Scientist: A tyrosine at the very end of the target chain forms part of the site on SinR, an HTH-type transcriptional regulator from Bacillota.

The target sequence is: MIGEKIKSARIEKGVTAKDLAEKAEVTPGYISQIEHNLISPSLSVLMRIAEAIDIPLVSLFSQEEQEQVTVITRDNRTKIQFADINMEYQFVTPYSRSKNSCTKMEMLCFKLGPKSWGSTMIQYHEEAAECTLVLKGILEYHIGDNVYTLNEGDSIYVPQQTYHQLYNPGDEDVEAVAVISPALY

The starting 92-residue minibinder is: EDPLLDLHLSEDQMRRFSEALDELSKKYGISERDLAAAVLFRAEQAPDDGTVTVDLSQLRRGDLRVLGDVVQFAIHLFMIIFPGYTIRIILD

Colleague: Every structure and binding effect we discuss is computed rather than measured. The binder's opening loop and first two helices meet a mostly helical patch around target Leu43 and Phe61. Helix 3 lies against that terminal tyrosine, target Tyr185, and strand 3 pairs with a target strand. Edits always refer to the binder, and each variant is compared with the template, the best design so far.

Scientist: What do H76R in helix 3 and Y85N in the following loop do?

Colleague: The variant is predicted to bind more tightly and becomes the template. Binder His76 hydrogen-bonds to the backbone of target Leu184 and Tyr185. Arg76 still touches Tyr185 but bonds to the backbone of target Arg97, despite their like charges. Binder position 85 keeps its backbone bond to target Lys79. Neither edit can be credited alone.

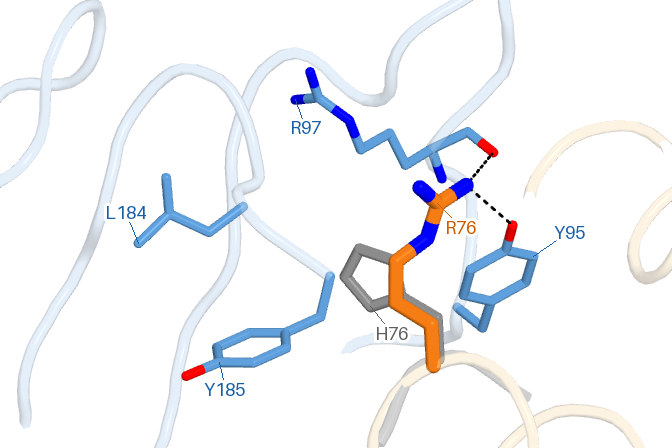
H76R is shown with target Tyr95, Arg97, Leu184 and Tyr185, with the old side chain gray, the new one orange and target residues blue. Throughout, dashed lines are the polar contacts of just the one model drawn; only those that persist from model to model count as bonds in the text.

Scientist: What about R33N in helix 2 with I75M in helix 3?

Colleague: Predicted affinity is about the same, so the template stays. Binder Asn33 replaces a salt bridge to target Glu51 with a hydrogen bond. Binder Met75 rests against target Ile80 and Tyr185, as isoleucine does, and also reaches target Tyr89.

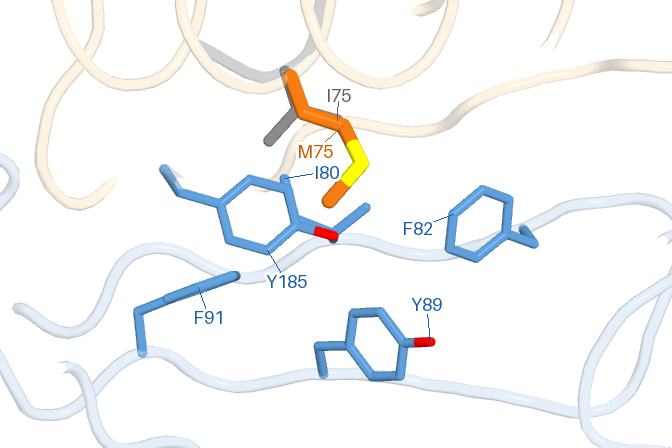
I75M is shown among target Ile80, Tyr89, Phe91 and Tyr185.

Scientist: And L9N with L91R, in loops near opposite ends?

Colleague: This is expected to be a weaker binder and is dropped. Binder Arg91 gains a salt bridge to target Asp84, but binder Asn9 loses leucine's light touch on target Leu43. The binder shifts, and its Leu5 and Leu7 lose their backbone bonds to target Ser44 and Leu43. Loosening the opening loop may outweigh the new charge pair.

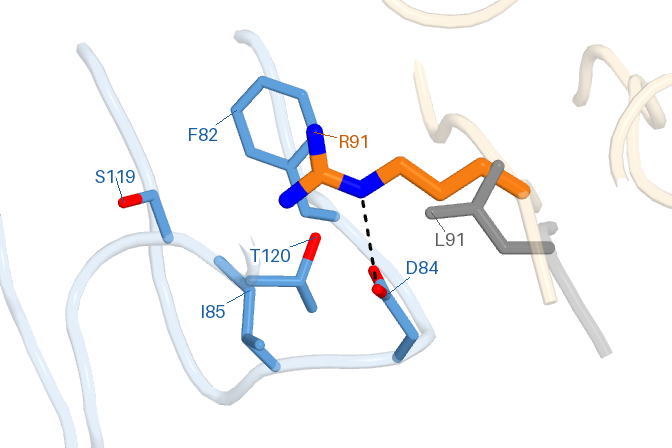
L91R appears near target Phe82 and Asp84, with the old binder laid onto the new pose.

Scientist: How do L5Q in the opening loop and M79V in helix 3 fare?

Colleague: Predicted affinity hardly changes, and neither is kept. Binder Gln5 retains a backbone bond to target Ser44. The shorter binder Val79 still meets target Thr78 and Phe91 but no longer reaches Tyr95. Added packing by binder Ile75 may compensate.

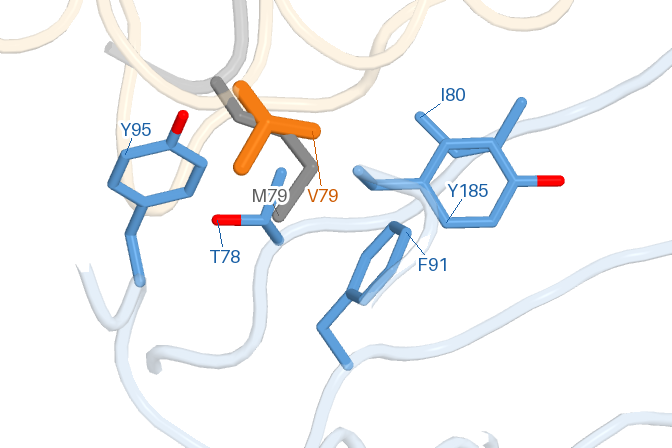
M79V is shown with target Thr78, Phe91 and Tyr95.

Scientist: What if L5F comes with L67P in helix 3?

Colleague: It is predicted to bind about as tightly, leaving the template in place. Binder Phe5 keeps the backbone bonds and adds packing against target Ser44 and Met47. Binder Pro67 loses a glancing contact with target Met121. Proline can strain a helix, so opposing effects are possible.

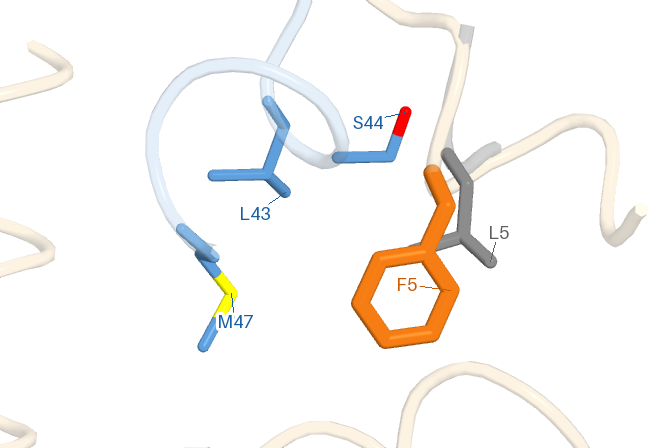
L5F is shown beside target Leu43, Ser44 and Met47.

Scientist: What about L7I in the opening loop and M14N in helix 1?

Colleague: Predicted affinity is lower, so both are discarded. Binder Met14 nestles against target Leu43, Leu46 and Phe61, whereas Asn14 finds no lasting contact. A short polar side chain probably suits this oily patch poorly, although binder Ile7 also loses the backbone bond to target Leu43.

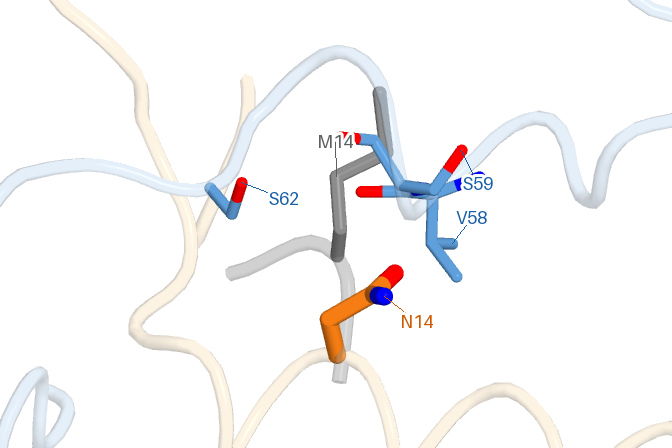
M14N appears with target Val58, Ser59 and Ser62, with the old binder overlaid on the new pose.

Scientist: And L7M with S18A in helix 1?

Colleague: This is expected to be about as strong a binder, and the template stands. Binder Met7 preserves the backbone bond to target Leu43. Binder Ala18 touches target Leu57, Val58 and Phe61 just as serine does, suggesting that the hydroxyl is dispensable.

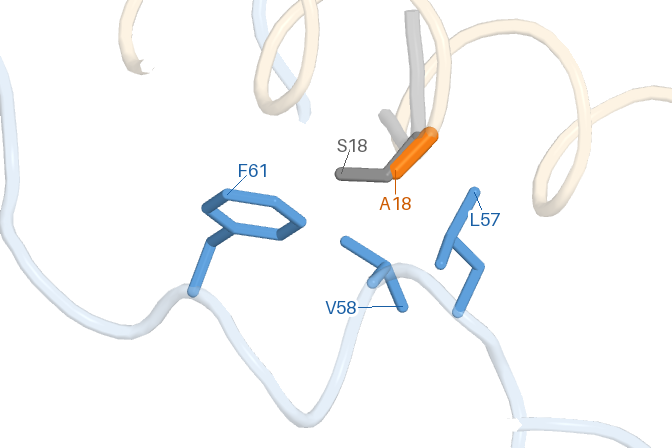
S18A is shown with target Leu57, Val58 and Phe61.

Scientist: What happens with L7Y and M14D?

Colleague: The variant is predicted to bind more weakly and is set aside. Binder Asp14 loses methionine's contacts, Tyr7 only grazes target Ser42, and binder Phe17 lets go of target Met47 and Leu57. Burying a charge among hydrophobic residues is probably costly, but the loop edit may contribute too.

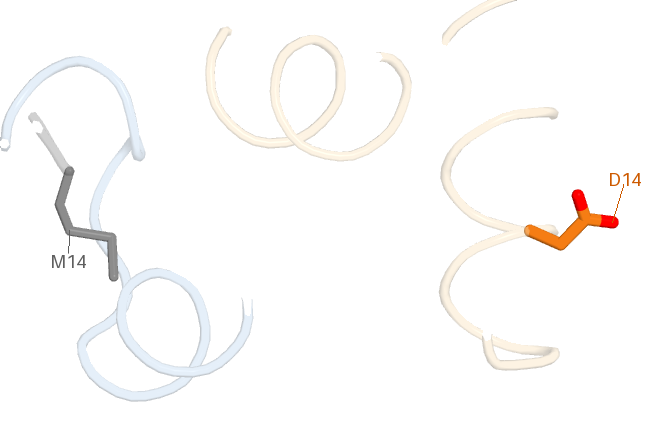
M14D is shown with the old binder laid onto the new pose.

Scientist: What about G84E in the loop before strand 3, with I87F in the strand itself?

Colleague: Predicted affinity is lower, and neither edit is kept. Binder Glu84 rests against target Asn76 but loses the backbone hydrogen bond that glycine makes to target Thr78. Binder Phe87 keeps its backbone bonds to target Lys79 and Gln81 and still touches Thr78, but gives up isoleucine's packing against target Ile80. Binder Met14 also slips off target Leu43. The loop may need glycine's flexibility, or the ring may fit poorly beside the target strand; this variant cannot separate the two.

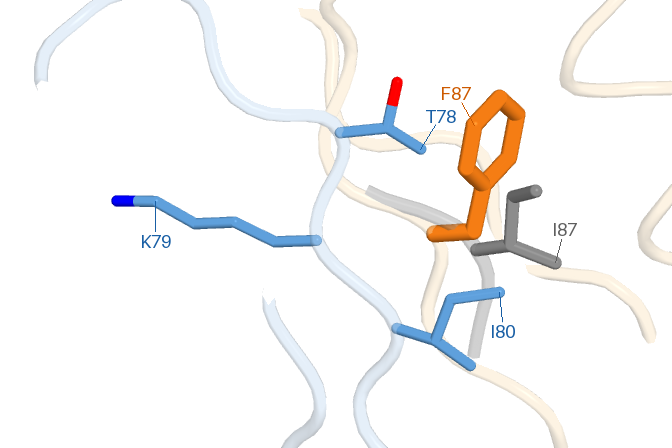
I87F is shown with target Thr78, Lys79 and Ile80.

Scientist: How about R33Q with L64A in helix 3?

Colleague: Predicted affinity stays level, so neither carries forward. Binder Gln33 touches target Glu51 without the salt bridge, and binder Ala64 only brushes target Met121, where leucine packs. Neither original interaction appears essential.

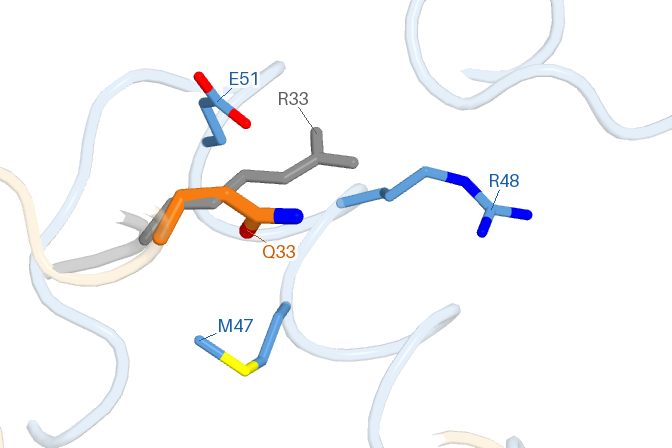
R33Q is shown near target Met47, Arg48 and Glu51.

Scientist: And Q72E in helix 3 with L91I?

Colleague: The variant is predicted to bind much like the template, which stays. Binder Glu72 still lies against target Tyr185. Binder Ile91 keeps the hydrogen bond to target Asp84, which uses the binder's backbone and so need not depend on leucine.

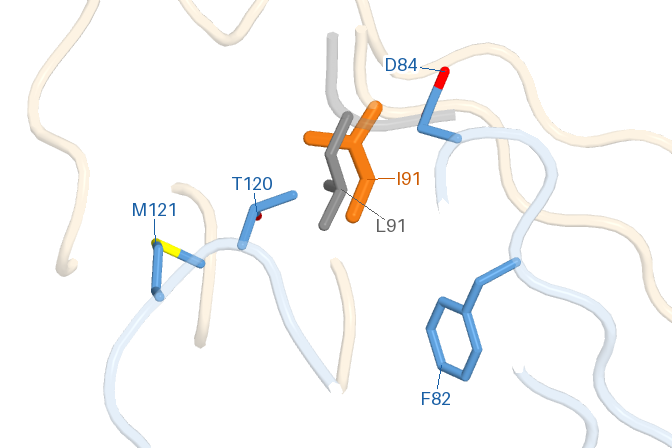
L91I is shown with target Phe82, Asp84, Thr120 and Met121.

Scientist: What do D22E in helix 1 and N85W in the loop before strand 3 give?

Colleague: Predicted affinity is higher, and this becomes the template. Binder Glu22 keeps the contact with target Val58 and adds a salt bridge to target Lys99, plausibly because it is one carbon longer. Binder Trp85 retains the backbone bond to target Lys79, while binder Met79 and Leu91 gain packing. The bridge is an appealing explanation, but the edits are not separated.

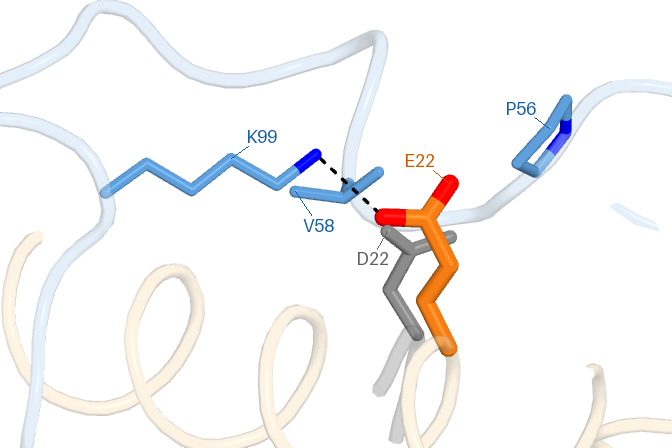
D22E is shown with target Pro56, Val58 and Lys99.

Scientist: What about R16K in helix 1 with M79R?

Colleague: This is expected to be a stronger binder, and both edits enter the template. Binder Met79 packs against target Phe91, Tyr95 and Tyr185. Arg79 lies along target Thr78, Phe91 and Tyr95, forms a salt bridge with target Glu106, and hydrogen-bonds to the target backbone at Thr93, Pro94 and Tyr185. Its hydrocarbon stem seems to suit the rings while its charged tip satisfies polar groups. However, binder Lys16 also settles more closely against target Tyr95, and binder Arg76 gains contacts, so the benefit may be shared.

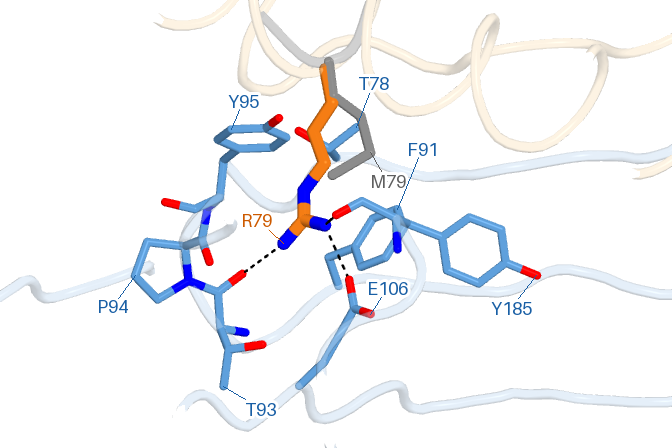
M79R is shown among target Phe91, Thr93, Pro94, Tyr95, Glu106 and Tyr185.

Scientist: How does M14L do with V71I in helix 3?

Colleague: Predicted affinity is essentially unchanged, and the template holds. Binder Leu14 keeps target Leu46 and Phe61 but misses Leu43. Unlike asparagine or aspartate, it apparently supplies enough hydrophobic surface. Binder position 71 only skims target Phe82 either way.

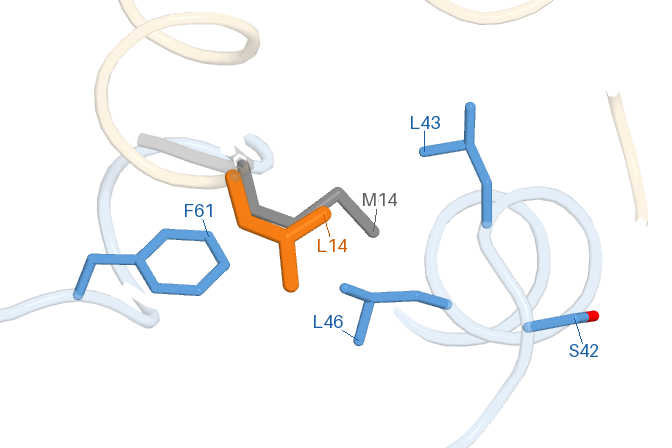
M14L is shown with target Leu43, Leu46 and Phe61.

Scientist: And M14L with L91R?

Colleague: It is predicted to bind about equally well and is not adopted. Binder Leu14 behaves as before, while Arg91 trades a backbone bond to target Asp84 for a salt bridge and packing against target Phe82. This points toward L9N as the cause of the earlier loss, although the template now differs.

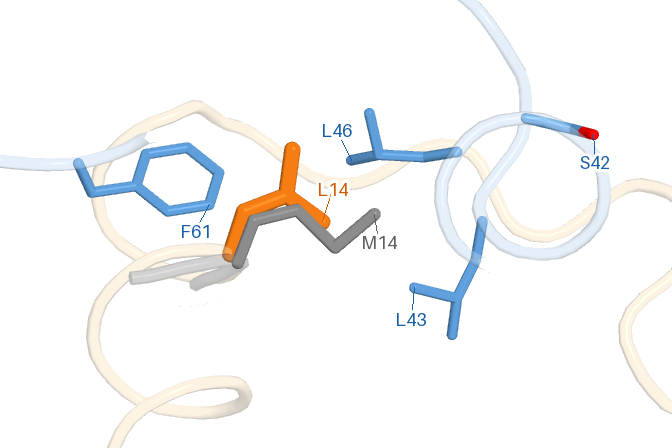
M14L appears beside target Ser42, Leu43, Leu46 and Phe61.

Scientist: What about S18A with D92N at the binder's end?

Colleague: No clear change in affinity is predicted, so the template stays. Binder Ala18 keeps serine's contacts. Binder Asn92 removes a negative charge beside target Asp84 and adds a hydrogen bond to it, but contacts lost near target Leu43 and Ser44 may offset that.

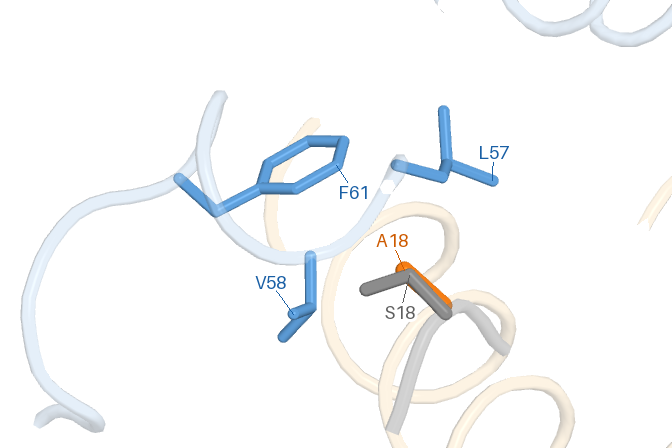
S18A appears against target Leu57, Val58 and Phe61.

Scientist: And M14L with R42N in helix 2?

Colleague: The expected binding strength is similar, and neither edit is kept. Binder Leu14 again meets target Leu46 and Phe61, while binder position 42 has no persistent target contact with either side chain.

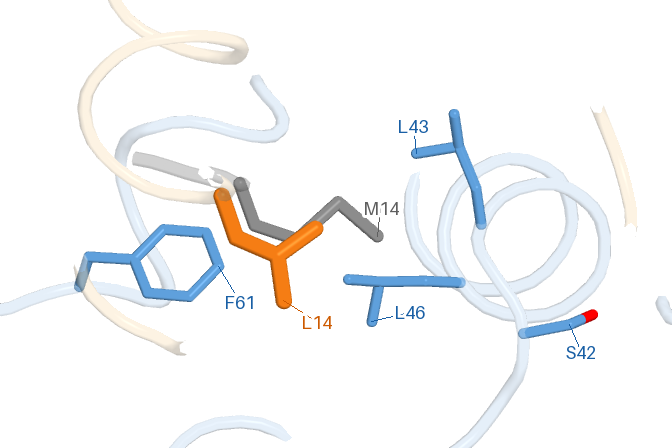
M14L is drawn near target Leu43, Leu46 and Phe61.

Scientist: Which design is best overall?

Colleague: The one carrying R16K, D22E, H76R, M79R and Y85W, the last by way of asparagine. It is predicted to bind far more tightly than the start, and its interface is modelled with confidence.

Its sequence is: EDPLLDLHLSEDQMRKFSEALEELSKKYGISERDLAAAVLFRAEQAPDDGTVTVDLSQLRRGDLRVLGDVVQFAIRLFRIIFPGWTIRIILD

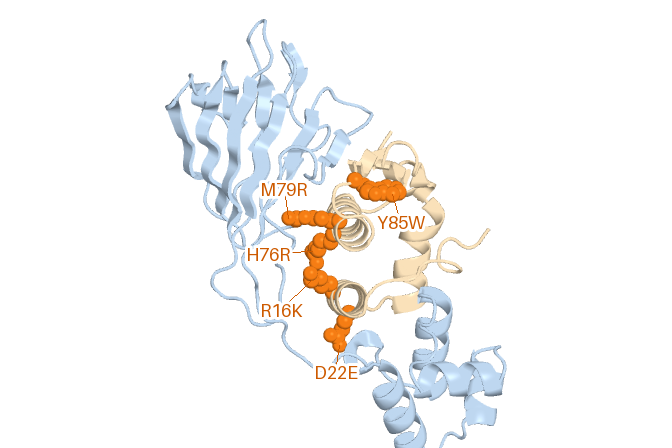
The final complex shows the target in pale blue and the binder in pale orange, with side chains that differ from the start as orange spheres.

Scientist: So what does this target want from a binder?

Colleague: At the helical patch, the predictions favor hydrophobic packing: methionine or leucine at binder position 14, alongside Phe17 and a small residue at 18. Nearby, they favor binder Glu22 reaching target Lys99. Around target Tyr95 and Tyr185, they favor long side chains with positive tips, namely binder Lys16, Arg76 and Arg79, the last pairing with target Glu106. These preferences are inferred from paired edits.

Backbone bonds hold both ends, joining the binder's opening loop to target Leu43 and Ser44, and binder positions 85, 87 and 89 to target Lys79, Gln81 and Ala83. The predictions favor retaining binder Leu9, Gly84 and Ile87, and avoiding short polar or acidic residues at 14 or edits that dislodge the opening loop.